# Fitting an antibody to an OmpR/PhoB-type domain

How can an antibody grip a surface where greasy side chains lie among charges of both signs? Covering nonpolar patches releases water, but burying a charge or a hydrogen-bonding group is costly unless it finds a partner. That is the problem posed by this OmpR/PhoB-type domain-containing protein from an unclassified Mesorhizobium.

Target sequence: MNPRSSKTIVVNGITLDFAAGILRDSQGKDVVFRSQAFAVLEYLSRHTDRVVTKDELMQAIWPGIAVTDDSLVQCIGDIRRALRDKNQMALKVVPKRGYRLAIDAAEWPIEPTGGAGRRPS

Starting antibody Fv: VH: QVQLVESGGGVVQPGGSLRLSCAASGFTFSNYLMHWVRQVPGKGLEWVAIIYTTPDLIYYADSVQGRFTISRDNSKKTLFLRMNSLRAEDTAVYYCAKNSDSSQALDYWGQGTLVTVSS VL: DIQMTQSPSTLSASVGDRVTITCRASQGIRSDLAWYQQKPGKAPKLLIYKASTLQSGVPSRFSGSGSGTEFTLTITSLQPEDFATYYCQQYYYRPTFGQGTKVEIK

This is the structural model for those sequences.
């Protein structure tokens, strides 16, 4: 397992497996979760030190597409439901600016050797 | 007009390695998510991998995770698949495919390159 | 993963016939479904995405419908060039394809 397979994050008992692009619940069972929503979540997890704008997310996940906020809004909702983020402590909306995954609300993975726990852009 | 041309297929023994390439033209390559999809001759289609335009967003099918590496060179408009630890079940035609503008459907495909893994 | 099951596996038809192919997902995929046509020795060609939106350049005799778990591809007047294998594919989760439906000359 090379660089990406060693990175995981746990939020409210939900494991984010970035190498596989999937979510696992506290019992290790796969959580069916829209692939585009996982890509949004991973992107936010790499930029926890700042607000990520809607335009930046749209370019990263839906590049070359005419803007449609509906796809992004659906992904944000999917992320909140999947992470059980009922208090909005993990995934924060900054009105008119964008989104931020709050690192202090997330359980950071126990870092394996040779891994980067984070890849800042 | 969009064109995708795969190359690098061939015959290899189990445990061997190959590197596939896909030359892209007729669109702004750096703006599009790219996929590899494979098809066992005479059988169905299996998605293999996706790479986003940001180089750190990459996902694999479970069947190839840890053995295959997808990458891209946007300046050369080229998509790659490095395949290590090849197995007989990896025998297939490998297609390079472009993500569409408006969905994650695959709107353009190359003609494929055959990989045969045999002892 | 989400299994995609097509029926029938093989279908015999004549030019001019109305052809219907169904695709069932093992879990809800909203409308994140595409249909592809593949002729022998050729790559798949996208026909329909978002369950019902016709890809540019695809003849209007092709149509798609459905949402959730059940989807249908219809060809309203089969032409000689439509004899091919058809695949459905979901892109809601990690992509998976149906096993294909071969449309043959009767």
């Amino acid at each position: 397992m090379n660089p990406r397979s060693s990175k995981t994050i746990v939020v409210n008992g939900i494991t984010l497996d970035f190498a596989a692009g999937i979510l696992r619940d506290s019992q290790g069972k796969d959580v069916v979760f829209r692939s585009q929503a996982f890509a949004v979540l991973e992107y936010l997890s790499r930029h926890t030190d700042r607000v990520v704008t809607k335009d930046e997310l749209m370019q990263a996940i839906w590049p070359g597409i005419a803007v449609t906020d509906d796809s992004l809004v659906q992904c944000i909702g999917d992320i909140r439901r999947a992470l059980r983020d009922k208090n909005q402590m993990a995934l924060k909306v900054v009105p008119k600016r964008g989104y931020r995954l709050a690192i202090d609300a997330a359980e950071w993975p126990i870092e394996p050797t040779g891994g980067a726990g984070r890849r800042p852009s | 007009q969009v064109q995708l041309v795969e190359s690098g297929g061939g015959v290899v023994q189990p445990g061997g390695s190959l590197r596939l390439s896909c030359a892209a033209s007729g669109f702004t390559f750096s703006n599009y998510l790219m996929h590899w999809v494979r098809q066992v001759p005479g059988k169905g289609l299996e998605w293999v991998a996706i790479i986003y335009t940001t180089p750190d967003l990459i996902y694999y099918a479970d069947s190839v995770q840890g053995r295959f590496t997808i990458s891209r060179d946007n300046s050369k408009k080229t998509l790659f698949l490095r395949m290590n630890s090849l197995r007989a079940e990896d025998t297939a035609v490998y297609y390079c495919a472009k993500n569409s503008d408006s969905s994650q459907a695959l709107d353009y495909w190359g003609q494929g390159t055959l990989v045969t893994v045999s002892s | 993963d989400i299994q995609m099951t097509q029926s029938p596996s093989t279908l015999s038809a004549s030019v001019g016939d109305r052809v219907t192919i169904t695709c069932r997902a093992s879990q809800g995929i909203r409308s994140d479904l595409a249909w592809y046509q593949q002729k022998p020795g050729k790559a798949p060609k996208l026909l329909i995405y978002k369950a019902s939106t016709l890809q540019s350049g695809v003849p209007s005799r092709f149509s798609g419908s459905g949402s959730g778990t059940e989807f249908t591809l219809t060809i309203t007047s089969l032409q000689p060039e439509d004899f091919a294998t058809y695949y459905c594919q979901q892109y809601y989760y990690r992509p998976t394809f149906g096993q294909g439906t071969k449309v043959e000359i009767k």

All structures and outcomes here are computed, and none is measured. Residues marked HC (heavy chain) or LC (light chain) are the binder's, and unmarked ones are the target's. Numbering is sequential along each chain. Each round mutates the incumbent, the best design so far, which stays unless a replacement is announced.

## Round 1: HC L33F/LC Y93D

HC Leu33 (CDR-H1) rests on Pro63. LC Tyr93 (CDR-L3) covers Ile22, Val32 and Phe33, and its backbone hydrogen-bonds to Ser35. What will this pair do to engagement?

Result: Probably much weaker engagement. No reliable pose emerges. Aspartate may suit that nonpolar patch poorly, or phenylalanine may crowd the proline.

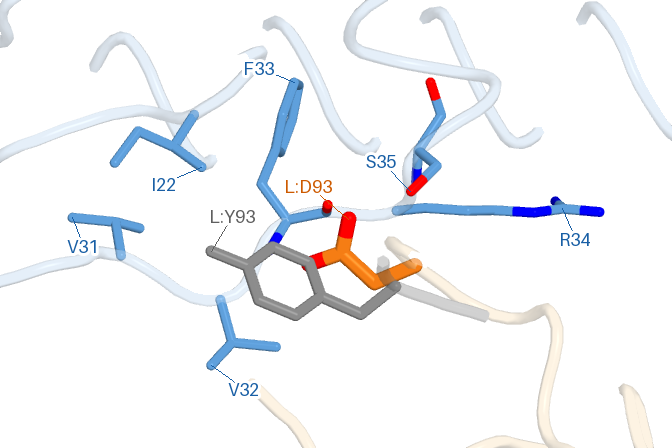
LC Y93D overlaid on the incumbent's pose near Ile22, Val32 and Phe33, with the old side chain gray, the new orange and the target blue. Each close-up shows one of several predicted models, with close polar atoms joined by dashes; a bond that most other predictions lack is treated as absent in the text.

## Round 2: HC N31F/LC R94Y

HC Asn31 (CDR-H1) grazes Gln59, Pro63 and Gly64. LC Arg94 (CDR-L3) leans on Ile22, with a backbone hydrogen bond to Ser35. Better binder, worse or equivalent?

Result: A far worse binder is predicted. The model cannot place it with confidence; perhaps one of the new rings lacks room.

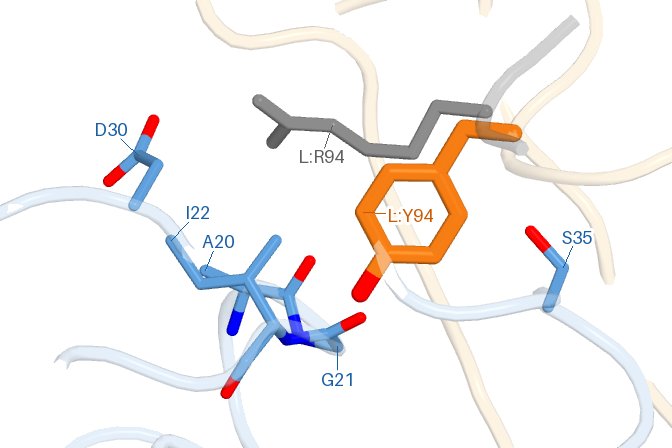
LC R94Y overlaid on the incumbent's pose near Ile22, Asp30 and Ser35.

## Round 3: HC P55W/LC D32W

HC Pro55 (CDR-H2) has no lasting contact, and LC Asp32 (CDR-L1) brushes Arg34. Should you expect two tryptophans to boost binding?

Result: No, expect a steep decline. The pose becomes uncertain. Proline may be shaping its loop, and aspartate may be offsetting the target's positive charge.

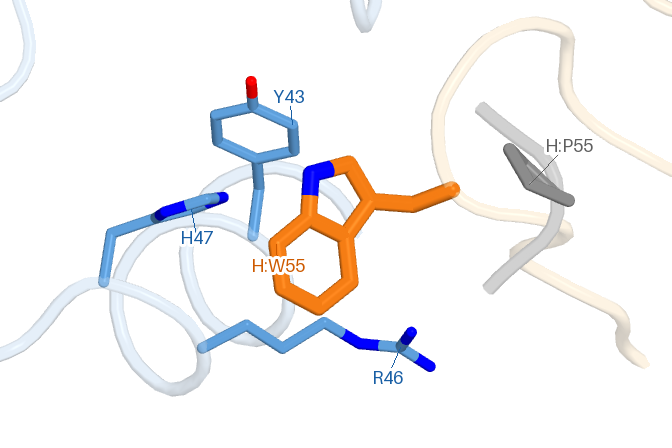
HC P55W near Tyr43, Arg46 and His47.

## Round 4: HC N31D/LC D32Y

HC Asn31 skims Gln59, Pro63 and Gly64, while LC Asp32 just reaches Arg34. Do these mutations help or harm?

Result: They harm predicted binding greatly, leaving no dependable pose. Both aromatic replacements of LC Asp32 accompany a large drop, though neither is tested alone.

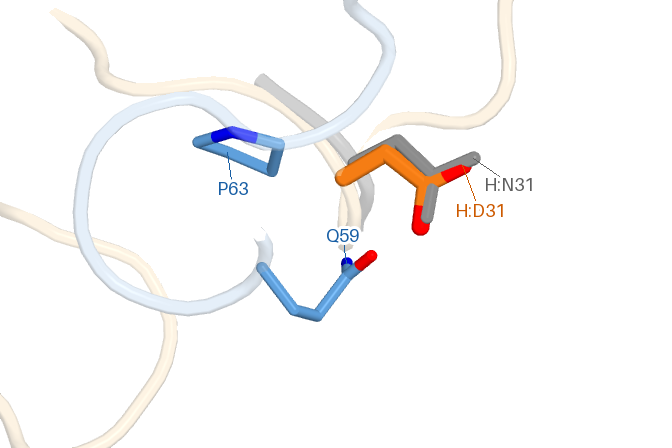
HC N31D overlaid on the incumbent's pose near Gln59 and Pro63.

## Round 5: HC D56S/S102R

HC Asp56 (CDR-H2) holds Arg46 through packing, a salt bridge and a backbone hydrogen bond. HC Ser102 (CDR-H3) grazes Ile65. Is it true that this pair would impair recognition?

Result: Not true; predicted recognition stays about steady. HC Ser56 only brushes Arg46, and HC Arg102 finds no stable partner. The HC Ile58 backbone gains a hydrogen bond to Arg4, which may compensate, or the salt bridge may matter little.

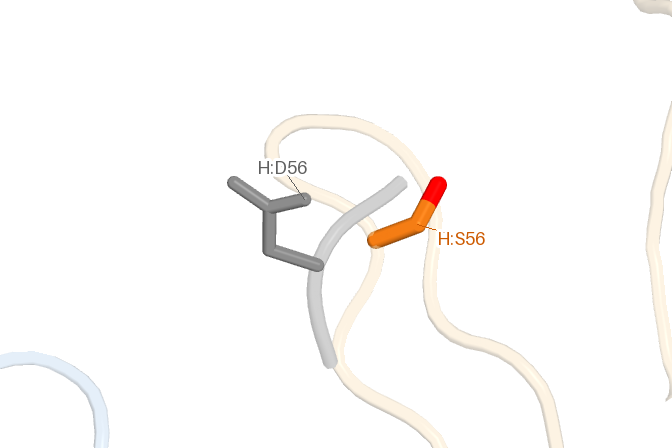
HC D56S, with the old binder laid onto the new pose and no target residue close enough to draw.

## Round 6: HC D56L/LC R94Q

HC Asp56 pairs with Arg46, and LC Arg94 touches Ile22 and Ser35. Does removing both charges make the binder stickier?

Result: No, far less sticky in the model, with no trustworthy pose. Since round 5 tolerates losing HC Asp56, suspicion falls on the incoming leucine or the missing LC Arg94.

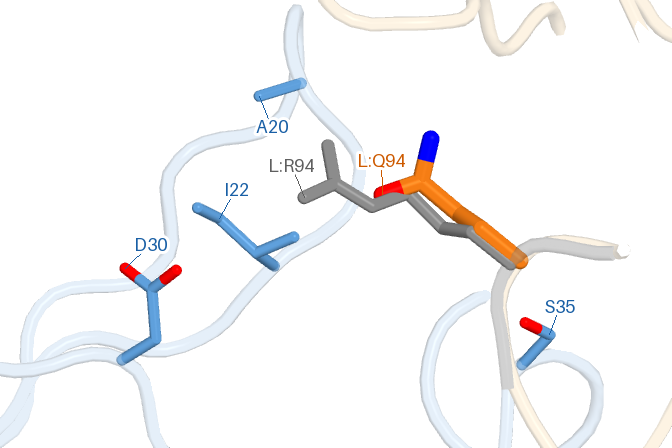
LC R94Q overlaid on the incumbent's pose near Ile22, Asp30 and Ser35.

## Round 7: HC T54V/LC Q27F

HC Thr54 (CDR-H2) lightly touches Tyr43, as LC Gln27 (CDR-L1) does Val32. What happens to engagement?

Result: Probably stronger engagement, and this becomes the incumbent. HC Val54 packs against Tyr43 and Ala60, and LC Phe27 against Val32. Both swap a polar group for hydrocarbon beside a nonpolar patch, plausibly burying more surface; their separate shares are unknown.

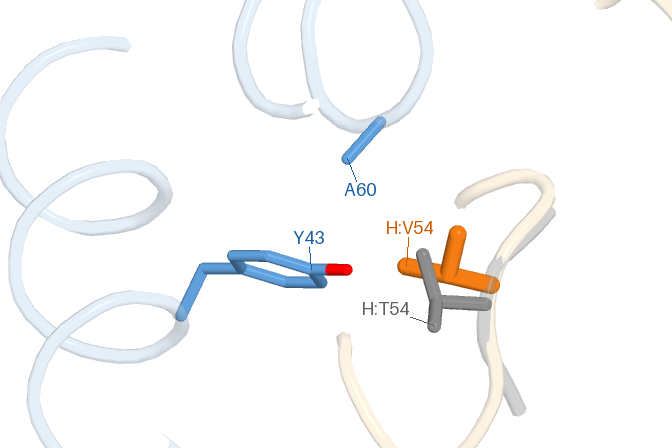
HC T54V beside Tyr43 and Ala60.

## Round 8: HC Y52F/D101E

HC Tyr52 (CDR-H2) sits on Ala39 and Ile61. HC Asp101 (CDR-H3) shares a backbone-to-backbone hydrogen bond with Ala66. Are these conservative swaps better, worse or equivalent?

Result: A worse binder is predicted. HC Phe52 keeps the packing, but HC Glu101 merely skims Ile65 and Ala66. The lost hydrogen bond may explain this, though the missing tyrosine hydroxyl could also matter.

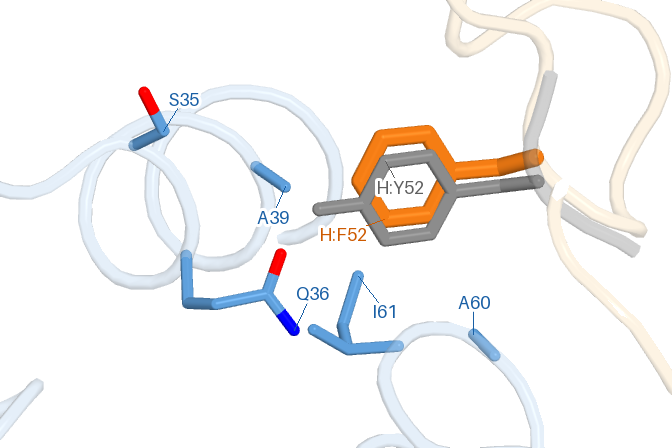
HC Y52F near Ala39 and Ile61.

## Round 9: HC D101N/S102I

HC Asp101 bonds to the Ala66 backbone, and HC Ser102 now grazes the same residue. Should you expect a boost?

Result: Yes, a boost is likely, and this design takes over. HC Asn101 hydrogen-bonds to the Pro63 backbone and packs on Pro63 and Ile65. HC Ile102 also meets Ile65, while HC Tyr59 leaves Ala39. Unlike aspartate, asparagine can donate a side-chain hydrogen bond to a carbonyl, which may suit this loop.

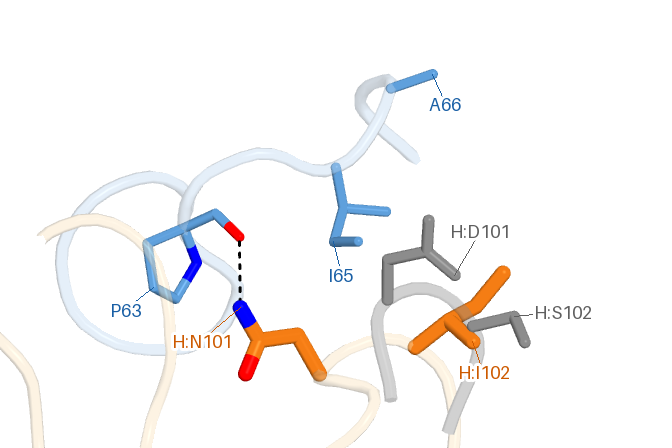
HC D101N/S102I beside Pro63, Ile65 and Ala66.

## Round 10: HC N101D/LC Y93K

HC Asn101 engages Pro63 and Ile65, while LC Tyr93 contacts Val32 and Ser35. Does charging both help or harm?

Result: It harms predicted binding severely, and no convincing pose remains. Aspartate gives up the hydrogen-bond donor, and lysine probably replaces a ring poorly so near Arg34.

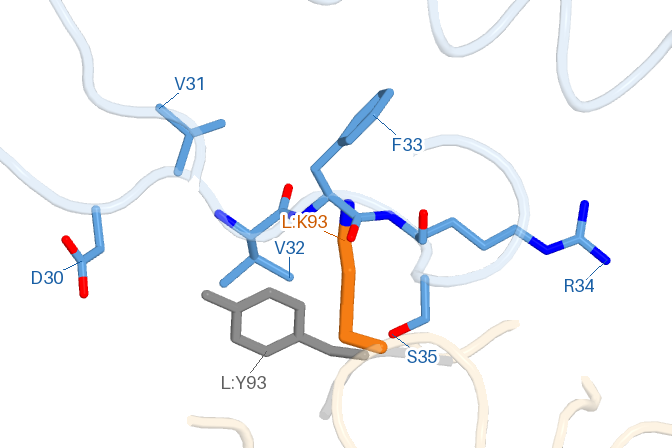
LC Y93K overlaid on the incumbent's pose near Val32, Arg34 and Ser35.

## Round 11: HC Y59T/LC Y92R

HC Tyr59 (CDR-H2) covers Gly21 and Phe38 and hydrogen-bonds to Glu42. LC Tyr92 (CDR-L3) lies on Val32 and Arg34, backbone-bonded to Ser35. Is it true that recognition would suffer?

Result: True, predicted recognition is impaired. HC Thr59 touches Ala20 and Gly21 but misses Phe38 and Glu42. LC Arg92 keeps the backbone bond, yet leaves Val32 and puts positive charge against Arg34. Salt bridges from HC Asp56 to Arg46 and LC Arg30 to Asp78 also vanish. Lost contacts and repulsion may both contribute.

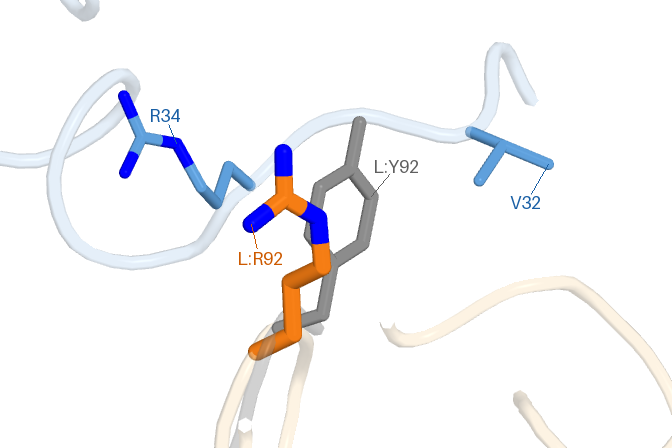
LC Y92R near Val32 and Arg34.

## Round 12: HC Y52V/L57R

HC Tyr52 packs on Ala39 and Ile61, and HC Leu57 (CDR-H2) on Glu42. Does this pair make the binder stickier?

Result: No, it is modelled as much less sticky, without a settled pose. Arginine might seem a natural partner for Glu42, but it may not fit, or valine may leave a gap.

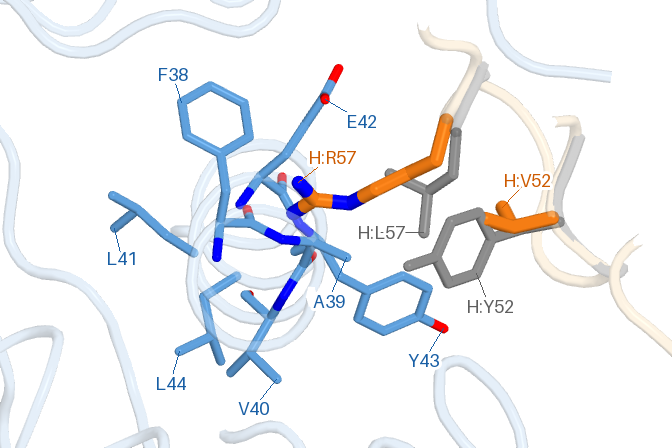
HC Y52V/L57R overlaid on the incumbent's pose near Ala39, Glu42 and Tyr43.

## Round 13: HC S100L/LC Y93F

HC Ser100 (CDR-H3) brushes Ile65. LC Tyr93 rests on Val32, its backbone bonded to Ser35. How will engagement respond?

Result: Probably stronger engagement, giving a new incumbent. LC Phe93 keeps both contacts and adds Ile22, while HC Leu100 makes no persistent contact. HC Tyr59 regains Ala39, and HC Asp56 loses its packing and salt bridge with Arg46. A ring without a hydroxyl may suit the greasy patch better, although the leucine could act indirectly.

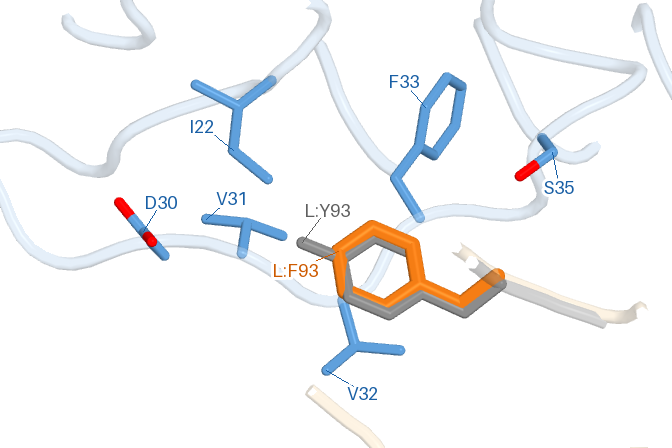
LC Y93F beside Ile22, Val32 and Ser35.

## Round 14: HC L33G/LC Y92S

HC Leu33 rests on Pro63, and LC Tyr92 touches Val32, Arg34 and Ser35. Are smaller residues better, worse or equivalent?

Result: A worse binder is predicted. HC Gly33 loses Pro63, and LC Ser92 retains only the Ser35 backbone bond. Nearby, LC Phe93 leaves Ile22 and LC Asp32 loses a salt bridge to Arg34. New contacts elsewhere, including HC Ile102 on Val67, apparently cannot make up the loss.

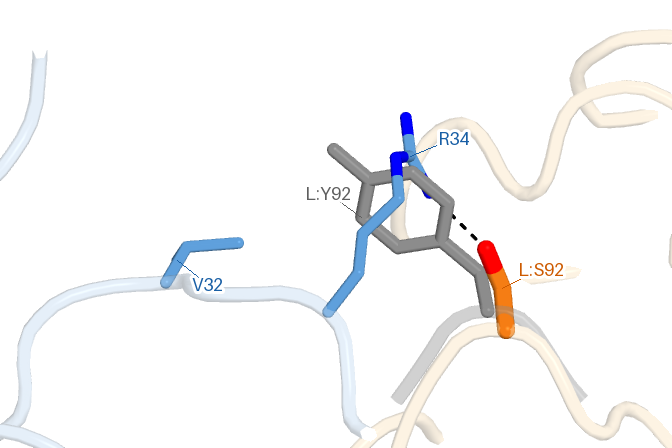
LC Y92S near Val32 and Arg34.

## Round 15: HC L33A/L57I

HC Leu33 packs against Pro63, and HC Leu57 against Glu42. Should you expect a boost?

Result: No, expect a large decline. HC Ala33 loses Pro63, although HC Ile57 keeps Glu42 and adds Tyr43, and HC Thr53 gains a hydrogen bond to the Ala60 backbone. Uncovering the proline may cost something, as in round 14, but the contacts do not explain so big a drop.

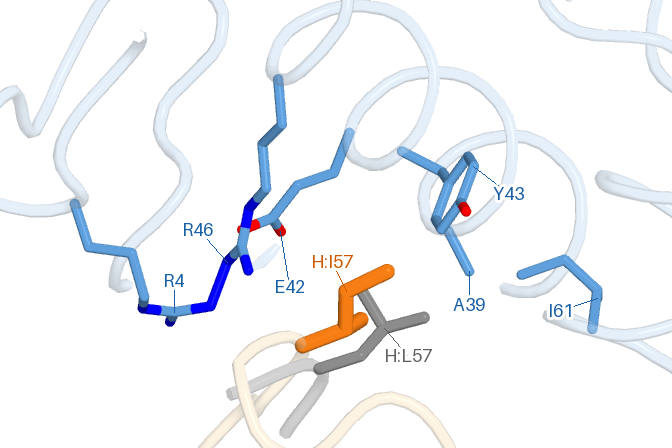
HC L57I near Glu42, Tyr43 and Arg46.

## Round 16: HC Y52F/Y59D

HC Tyr52 covers Ala39 and Ile61. HC Tyr59 spans Gly21, Phe38 and Ala39 and hydrogen-bonds to Glu42. Do the replacements help or harm?

Result: They harm predicted binding badly, and the pose is unresolved. HC Phe52 keeps its packing in round 8, so the likelier cause is trading a ring for an acid near Glu42.

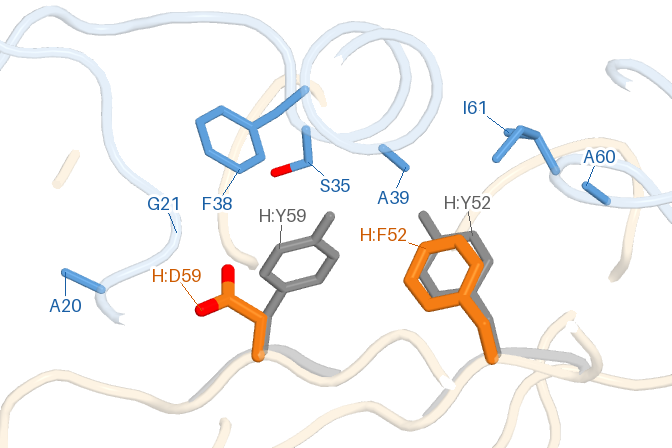
HC Y52F/Y59D overlaid on the incumbent's pose near Gly21, Phe38, Ala39 and Ile61.

## Round 17: HC N101D/LC F93Y

HC Asn101 packs on and hydrogen-bonds to Pro63, while LC Phe93 contacts Ile22, Val32 and Ser35. Is it true that restoring the starting residues would impair recognition?

Result: True, recognition is predicted to weaken. HC Asp101 touches Ile65 but loses the Pro63 bond. LC Tyr93 trades Ile22 for Phe33. This fits the readings of rounds 9 and 13 without separating the two effects.

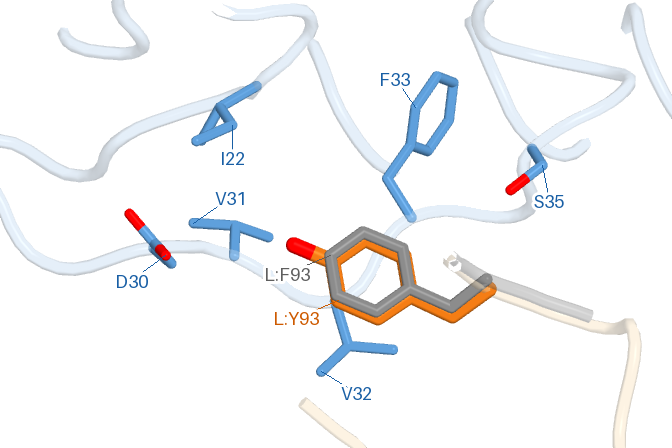
LC F93Y near Ile22, Val32 and Phe33.

## The final design

The overall best comes from round 13 and carries HC T54V/S100L/D101N/S102I and LC Q27F/Y93F. It has a confidently modelled interface and is predicted to bind far better than the start.

Final sequences: VH: QVQLVESGGGVVQPGGSLRLSCAASGFTFSNYLMHWVRQVPGKGLEWVAIIYTVPDLIYYADSVQGRFTISRDNSKKTLFLRMNSLRAEDTAVYYCAKNLNISQALDYWGQGTLVTVSS VL: DIQMTQSPSTLSASVGDRVTITCRASFGIRSDLAWYQQKPGKAPKLLIYKASTLQSGVPSRFSGSGSGTEFTLTITSLQPEDFATYYCQQYYFRPTFGQGTKVEIK

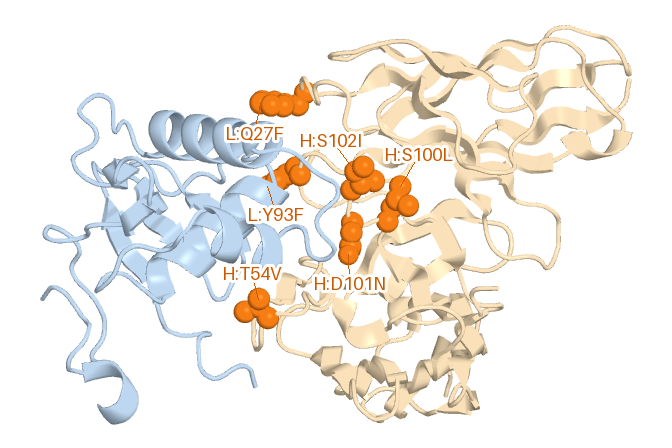
The final complex, with the target pale blue, the binder pale orange and side chains that differ from the start as orange spheres.

## What this target wants

Because the mutations come in pairs, each preference is an inference. The predictions favor nonpolar cover for the Ile22 and Val32 patch, supplied by LC Phe27, Tyr92 and Phe93, with backbone hydrogen bonds from LC 92 and 93 to Ser35. Along the helices, they favor rings at HC 52 and 59, the latter with a hydroxyl for Glu42, plus valine at HC 54 and leucine at HC 57. Pro63 appears to want leucine at HC 33 and a neutral hydrogen-bond donor at HC 101. HC Leu100 and Ile102 have no clear final contacts, so their roles remain uncertain.

The final model pairs LC Arg30 with Asp78, LC Asp32 with Arg34 and LC Arg94 with Asp30, whereas the salt bridge to Arg46 seems dispensable. The predictions disfavor charges at LC 92, LC 93 and HC 59, acids at HC 101, small residues at HC 33, and bulky rings at LC 32 or 94.